# A helical minibinder against a Paenibacillus phage ABA sandwich protein

The starting design was an 89-residue minibinder with two helices, set against a phage ABA sandwich domain-containing protein from Paenibacillus.

Target sequence: MVKDMTDQQLNRWLAEYMGYTISEYKNKWGWLMCPNGDNVHESLFPLDELWGFVPDYCTDPAASLEVQAAAVAENYEEYVYNLNGVIYKEYECMTFKVISAMLTATPRQRAEAAYMTLSIRE

Starting design: SEERRVLRQIEGMDREIPRLEEKHARARRRVREALERAQGGSPAEEAEVEASMREAARAGRELFSALRKRRRLENELAEIRAELRRRQQ

Here is the predicted structure of the unmutated complex.
């Protein structure tokens, strides 16, 4: 269940979906690469540290909106349904109060709903 | 106040980050120099490259951690100010 995922697990999954990759150097070192092909950082790091450099979708408001935009572009109906369920545990009727809660959702709530939307394989 | 506390922490990070940037830049330069020396490929030269890369990674981790902490403080400050604005209405 997504709510049992750590921030690190969720951030990594979302970053991989967004197109972040690793460029290896001599089997032990590497760079985390942005979706556009640029390096996230200038120096080499051990491979097991690289996923720590991904955006913090779970706590950073701007980063969370990026994965929201990706999820909405993929399936806006599913994203809205999932965000409703993340906020209220059960689907709530779409009143102005519920819509307001969605517009002020936390980064973690957005990231969870984005994961639920983007990880579906049907 | 809570706002002043966060502002002081940001000011502290603004003093520390330039030092960490310079330390990281020096470490990266040492890696580049070690790579240039190691074109012969001897075990001693390659050990020097690996040692310099570990040093650069340590400096880079310190800098990244500081930058991430500063960003969290900025987000916290924005939240505090938004709450203060709401209470003025």
């Amino acid at each position: 269940m997504v709510k049992d995922m750590t921030d690190q697990q969720l951030n990594r999954w979302l970053a991989e979906y967004m197109g972040y990759t690793i460029s290896e150097y001599k089997n032990k070192w590497g760079w985390l690469m942005c979706p556009n092909g640029d390096n996230v950082h200038e120096s080499l790091f051990p491979l097991d540290e690289l996923w720590g450099f991904v955006p913090d979708y779970c706590t950073d408001p701007a980063a969370s909106l990026e994965v929201q935009a990706a999820a909405v572009a993929e399936n806006y109906e599913e994203y809205v349904y999932n965000l409703n369920g993340v906020i209220y545990k059960e689907y709530e009727c779409m009143t102005f109060k519920v819509i307001s809660a969605m517009l002020t959702a936390t980064p973690r709530q957005r990231a969870e709903a984005a994961y639920m939307t983007l990880s579906i394989r049907e | 106040s809570e706002e002043r506390r966060v502002l002081r922490q940001i000011e502290g990070m603004d003093r520390e980050i330039p030092r960490l940037e310079e330390k990281h830049a020096r470490a990266r330069r040492r890696v580049r120099e070690a790579l240039e020396r190691a074109q012969g490929g001897s075990p001693a030269e390659e050990a020097e490259v690996e040692a310099s890369m570990r040093e650069a990674a340590r400096a880079g981790r310190e800098l990244f951690s500081a930058l991430r902490k500063r960003r969290r403080l900025e987000n916290e400050l924005a939240e505090i100010r938004a709450e203060l604005r709401r209470r003025q209405q």

The binder's second helix made most of the contacts. Its E50, M53 and R54 met the target around Y25, K28 and W29, while its A57, R61 and F64 lay against the target's F45, E49 and F53. Farther along, binder residues R68, R71 and N75 reached the target's G52, V54, D60 and P61. On the first helix, H24 and R28 touched the target loop carrying E42 and S43.

All structures and binding effects described here were computed, not measured in a laboratory. Each trial edited the working design, the best binder up to that point.

## Trial 1: R28→M/R61→N

Binder R28 formed a salt bridge with the target's E42, and binder R61 bridged to the target's E49 while resting against F45. The edits were predicted to weaken binding greatly and were dropped. The variant had no reliable placement on the target. Losing both positive charges may have been responsible, though their effects could not be separated.

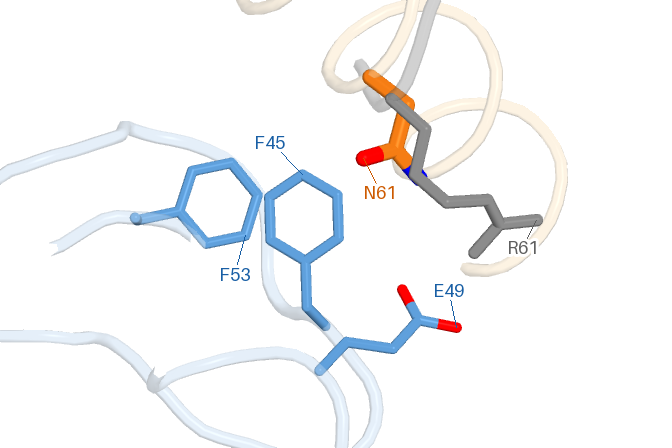
R61→N near the target's F45, E49 and F53, with the old side chain gray, the new one orange and target residues blue. Dashes in these pictures mark polar contacts in a single prediction; some don't hold up in repeat predictions, and the text doesn't count them.

## Trial 2: R28→V/R29→Q

Binder R28 paired with the target's E42, whereas R29 had no lasting target contact. The calculation favored the variant, which became the working design. V28 lay against the target's S43, and binder H24 added close contact there too, while Q29 stayed clear. The original salt bridge was thus dispensable, and a compact side chain may have suited this loop, although Q29 could have contributed.

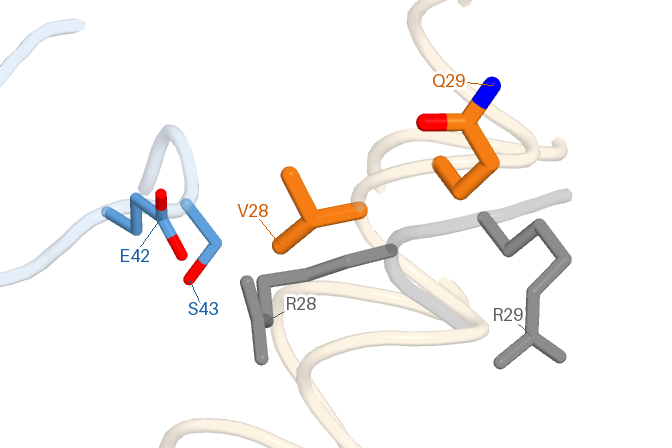
R28→V/R29→Q beside the target's E42 and S43.

## Trial 3: A56→M/R71→K

Binder A56 only grazed the target's S43, and binder R71 formed a salt bridge with the target's D60. Predicted binding was much weaker, so neither edit was kept. Yet M56 pressed against the target's S43 and L44, and K71 preserved the bridge. These contacts did not explain the loss.

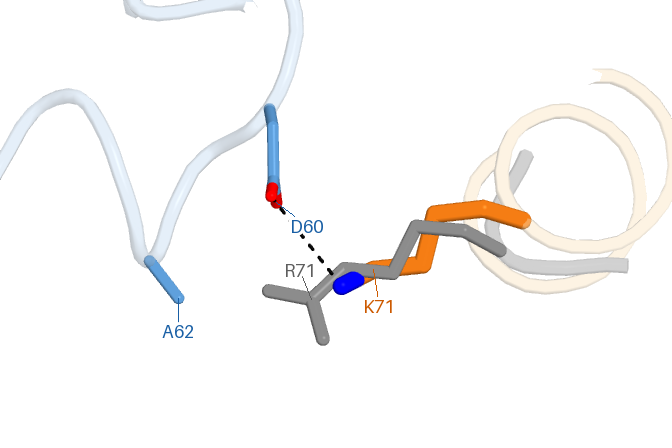
R71→K near the target's D60 and A62.

## Trial 4: A56→S

This edit added a hydroxyl group where the binder's alanine brushed the target's S43. Predicted binding was essentially unchanged, and alanine stayed. S56 formed a hydrogen bond with S43, but that bond may only have repaid the cost of taking the polar groups out of water.

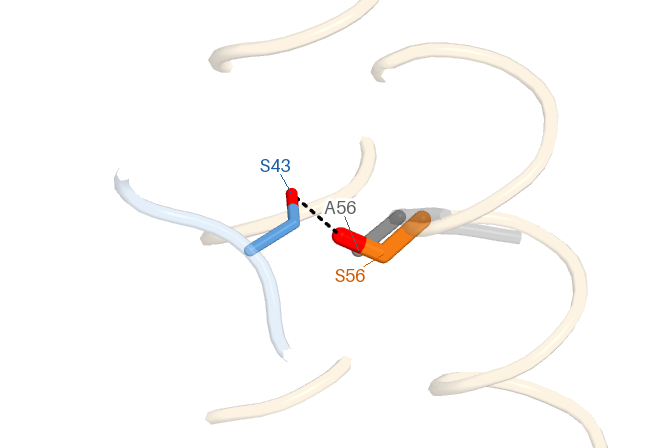
A56→S beside the target's S43.

## Trial 5: A56→K/F64→W

Binder A56 lightly touched the target's S43, while binder F64 lay against the target's F53. The calculation strongly disfavored the pair, which was discarded. No dependable bound arrangement emerged. Both replacements were larger, so crowding at either site was plausible.

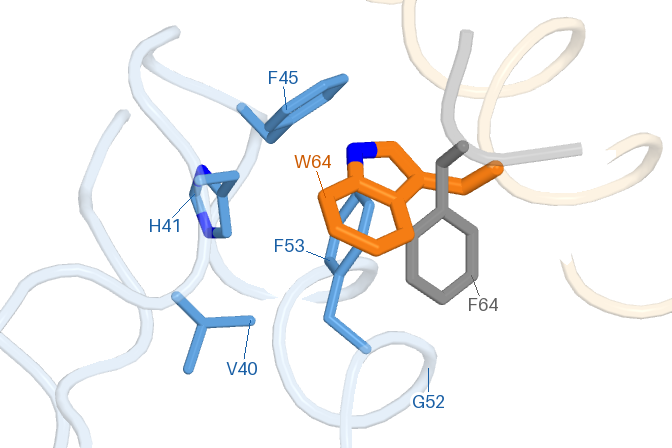
F64→W among the target's V40, H41, F45, G52 and F53.

## Trial 6: M53→Y/R68→K

Binder M53 rested on the target's Y25 and W29, and binder R68 donated a hydrogen bond to the backbone of the target's G52. These edits were predicted to diminish binding sharply and were set aside. The complex could not be modelled with confidence. Lysine has less reach and fewer hydrogen-bonding options than arginine, but the tyrosine could also have been at fault.

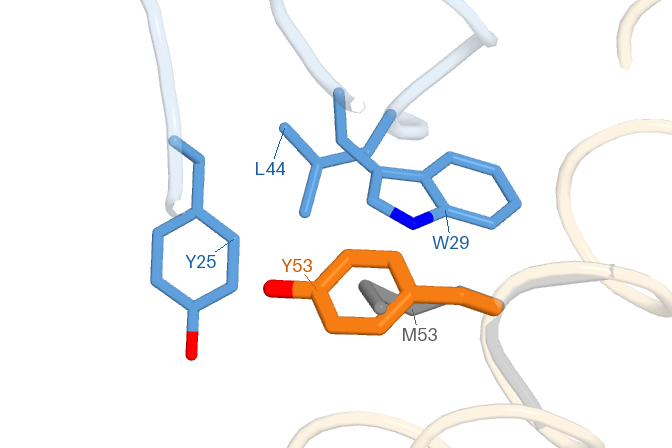
M53→Y laid onto the earlier design's pose, near the target's Y25, W29 and L44.

## Trial 7: L35→E

L35, on the binder's first helix, made only glancing contact with the target's Y25. Glutamate was predicted to strengthen binding and entered the working design. E35 hydrogen-bonded to Y25, and binder E50 gained close contact with the target's W29. A carboxylate can accept a hydrogen bond from a tyrosine hydroxyl, which probably made better use of this position than leucine had.

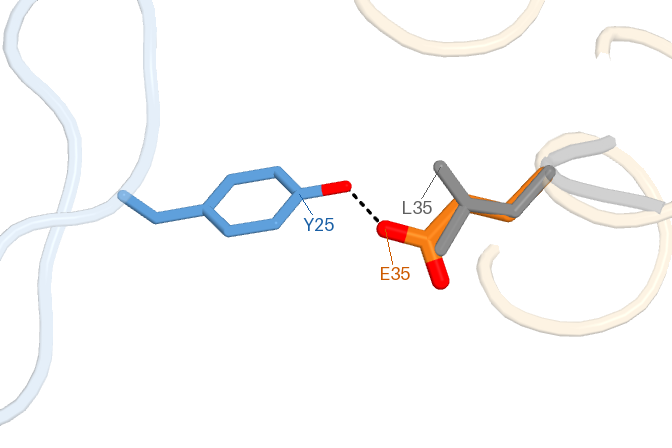
L35→E beside the target's Y25.

## Trial 8: E35→A/M53→L/A57→S

Binder E35 hydrogen-bonded to the target's Y25, binder M53 contacted the target's W29 and L44, and binder A57 sat against the target's F45. Predicted binding was far weaker, and the working design stood. The variant's position on the target was uncertain. The lost carboxylate, the branched leucine or the hydroxyl beside an aromatic ring could each have contributed.

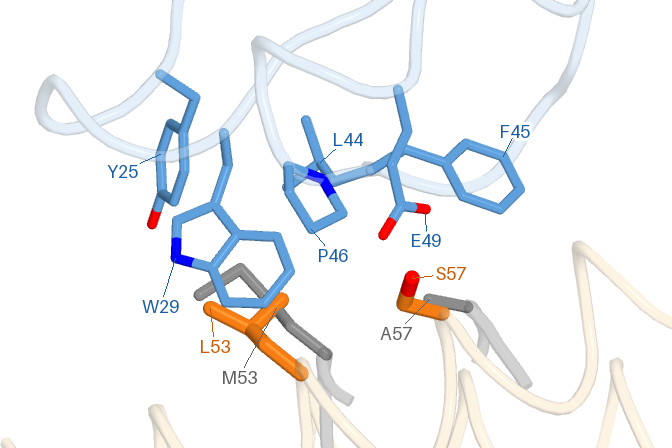
A57→S/M53→L among the target's Y25, W29, L44, F45, P46 and E49.

## Trial 9: E50→N/R61→K/N75→K

Binder E50 lay against the target's W29 and hydrogen-bonded to it. Binder R61 engaged the target's F45 and E49, and binder N75 hydrogen-bonded to the target's D60 beside P61. The set was heavily disfavored by the calculation and was not retained. No trustworthy complex resulted. With polar contacts altered along much of the helix, no single edit could be blamed.

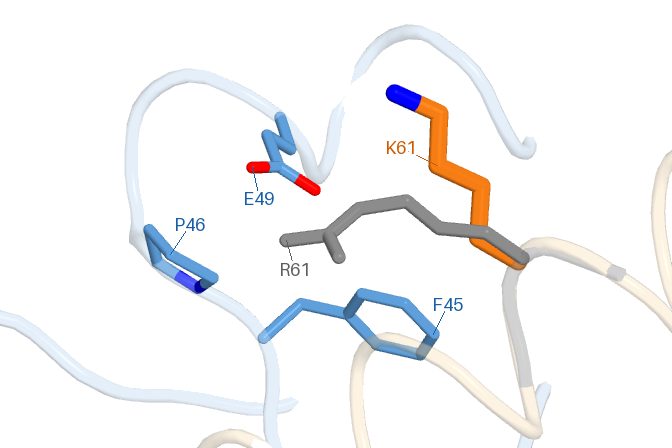
R61→K laid onto the earlier design's pose, near the target's F45, P46 and E49.

## Trial 10: R54→Y/F64→A

Binder R54 leaned on the target's W29, and binder F64 on the target's F53. The edits were predicted to weaken binding substantially and were rejected. Y54 and A64 still touched the same partners, and binder E50 gained a salt bridge with the target's K28. However, E50 lost its packing against W29, and binder V28 lost contact with the target's E42 and S43. Either edit may have shifted how the helices sat.

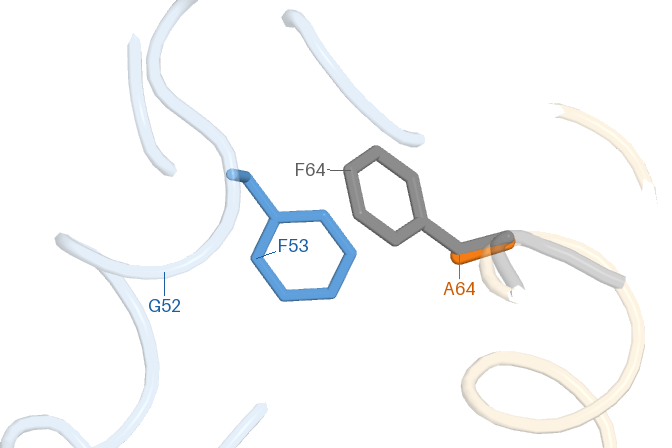
F64→A near the target's G52 and F53.

## Trial 11: V28→A

Binder V28 nestled against the target's E42 and S43. With alanine, predicted binding was weaker, so valine remained. A28 made no consistent target contact, and new packing of binder A57 and R61 against the target's W29 and E49, respectively, did not compensate. Alanine was probably too short to reach the loop.

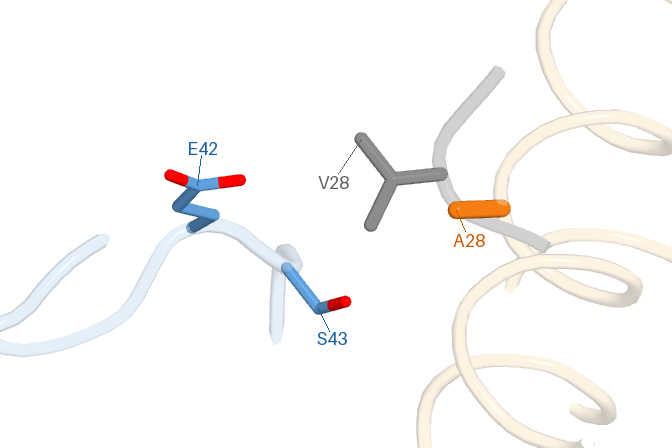
V28→A beside the target's E42 and S43.

## Trial 12: E46→V/M53→E/F64→W

Binder E46 formed a salt bridge with the target's K26. Binder M53 touched the target's W29 and L44, and binder F64 met the target's F53. The combination was predicted to diminish binding severely and went no further. The calculation found no convincing bound position. Possible causes were the lost ion pair, a new charge against nonpolar groups and the bulkier ring.

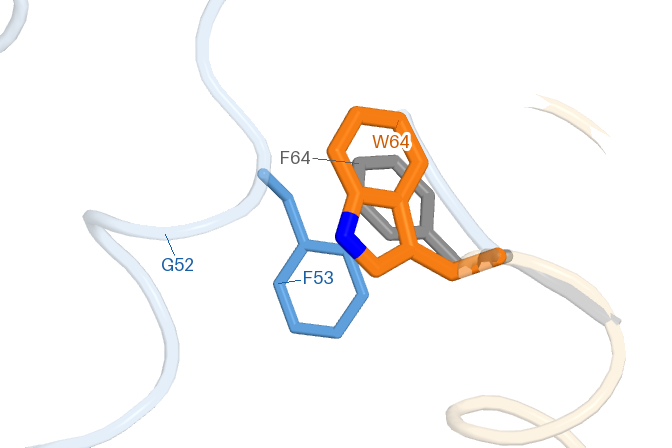
F64→W laid onto the earlier design's pose, near the target's G52 and F53.

## Trial 13: R32→Y/E35→D

Binder R32 skimmed the target's E42, and binder E35 hydrogen-bonded to the target's Y25. Predicted binding stayed about level, and the working design was left alone. Y32 had no persistent target contact, while D35 kept the hydrogen bond. This suggested that the carboxylate at position 35 mattered more than the exact side-chain length.

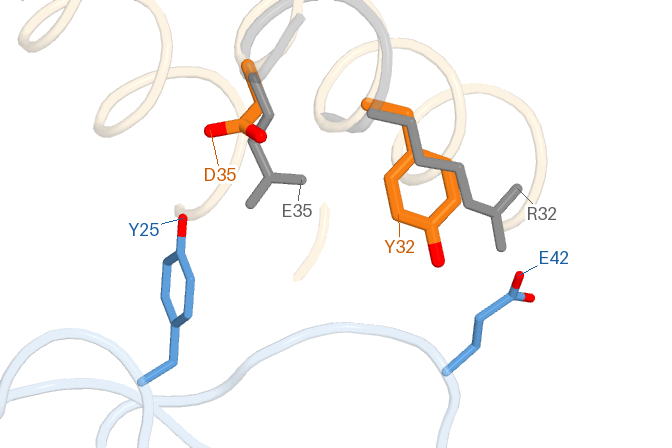
E35→D/R32→Y near the target's Y25 and E42.

## Trial 14: M53→Y/R54→Q/L84→I

Binder M53 lay on the target's W29 and L44, binder R54 also touched W29, and binder L84 had no regular target contact. The edits were predicted to boost binding, and all were carried forward. Y53 kept methionine's partners and also reached the target's K26, through packing and a hydrogen bond. Q54 stayed on W29, I84 remained clear, and binder E50 gained a salt bridge with the target's K28.

Tyrosine's ring and hydroxyl plausibly suited this partly nonpolar, partly charged patch, though no edit was isolated. Its presence here suggested that the loss in trial 6 came from R68→K or from the different surrounding sequence.

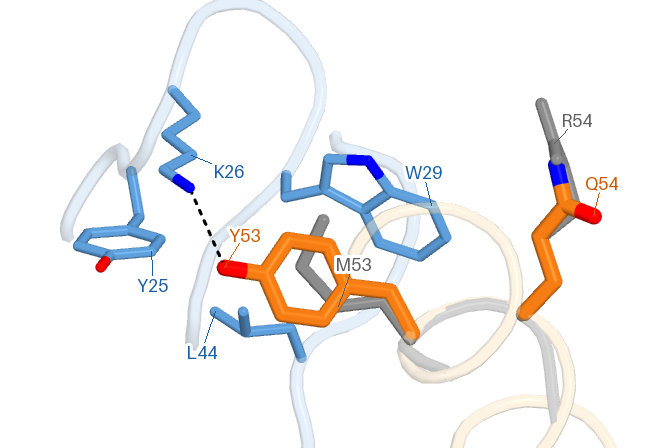
M53→Y/R54→Q among the target's Y25, K26, W29 and L44.

## Trial 15: Q54→Y/N75→K

Binder Q54 rested against the target's W29, while binder N75 hydrogen-bonded to the target's D60 and touched P61. Predicted binding was much weaker, and both edits were abandoned. Y54 still met W29, but K75 merely brushed the target's T59, D60 and P61. Binder E50 lost its hold on W29, and binder H24 its packing against the target's S43. As in trial 10, tyrosine at 54 may have displaced E50, although the lost hydrogen bond at 75 could have mattered as much.

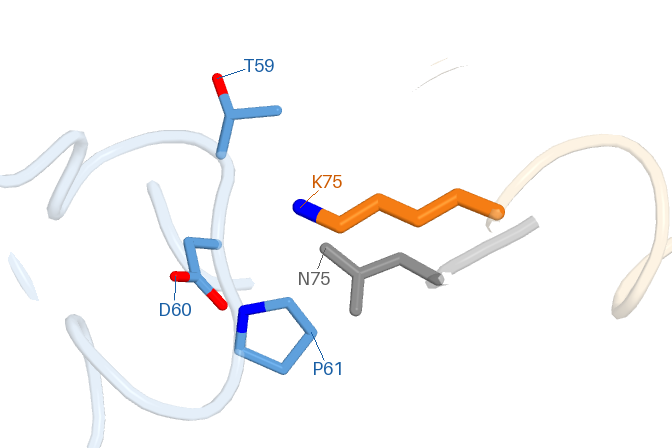
N75→K near the target's T59, D60 and P61.

## Trial 16: E50→W/G60→E

Binder E50 bridged to the target's K28 and both touched and hydrogen-bonded to W29. Binder G60 sat at the fringe of the target's S43 and F45. The calculation strongly disfavored these edits, and neither was adopted. The binder could not be placed reliably. Tryptophan removed a well-connected carboxylate, while glutamate added bulk and charge where there may have been little room.

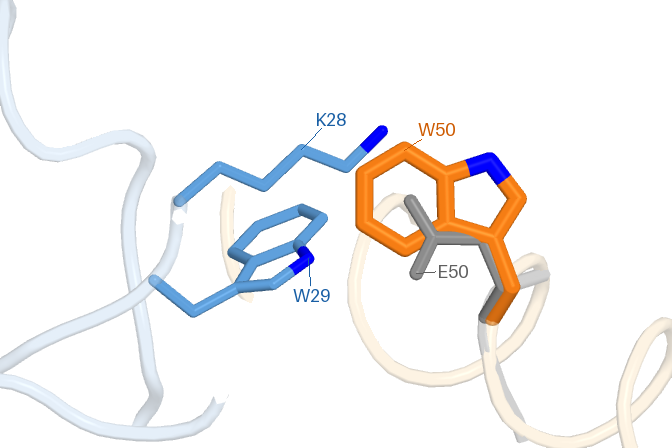
E50→W laid onto the earlier design's pose, near the target's K28 and W29.

## Trial 17: H24→K/A56→S

Binder H24 lay against the target's S43 and hydrogen-bonded to it, while binder A56 only just reached that residue. Predicted binding was stronger, and the variant became the working design. K24 formed a salt bridge with the target's E42, and S56 made hydrogen bonds with S43, including a backbone interaction. Since A56→S alone had made little difference in an earlier design, the gain probably came from lysine or from the pairing, with serine taking over S43 as lysine engaged E42.

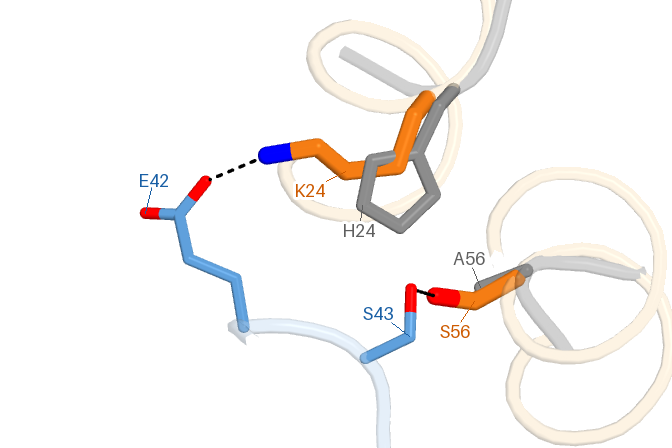
H24→K/A56→S beside the target's E42 and S43.

## The final design

The design from trial 17 was the best overall, with a confidently modelled interface and far stronger predicted binding than the start. It carried H24→K/R28→V/R29→Q/L35→E/M53→Y/R54→Q/A56→S/L84→I.

Final design: SEERRVLRQIEGMDREIPRLEEKKARAVQRVREAEERAQGGSPAEEAEVEASYQESARAGRELFSALRKRRRLENELAEIRAEIRRRQQ

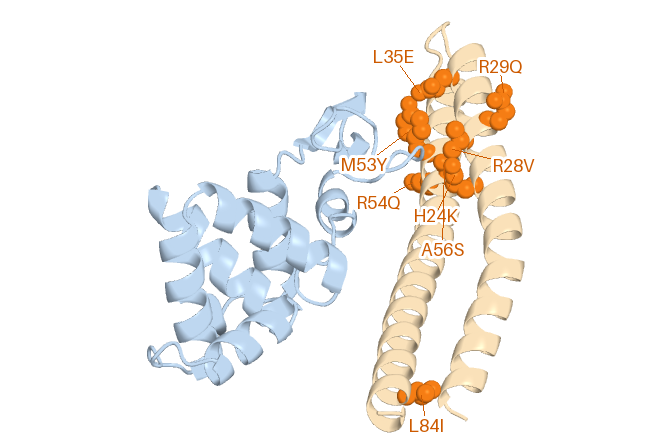
The whole final complex, with the target pale blue, the binder pale orange and side chains that differ from the start as orange spheres.

## What this target wants from a binder

At the target's E42–S43 loop, the predictions favored lysine at binder position 24, valine at 28 and a small residue such as serine at 56, with binder R32 also pairing with E42. The target's Y25 was best served by a carboxylate at binder position 35. Around the target's K26, K28, W29 and L44, the favored binder combination was glutamate at 50, tyrosine at 53 and glutamine at 54.

The rest of the predicted interface kept its starting chemistry. Binder A57 and F64 supplied nonpolar contact with the target's F45 and F53, respectively. Binder R61 and R71 paired with the target's E49 and D60, binder R68 hydrogen-bonded to the target's backbone, and binder N75 to D60.

The predictions argued against shrinking binder V28 to alanine. They also disfavored variants with long side chains at binder position 56, tyrosine at 54, tryptophan or alanine at 64, lysine at 75, or replacements for E50, R61, R68 or R71. Those edits were tested only in combinations, so they marked risks rather than established individual penalties.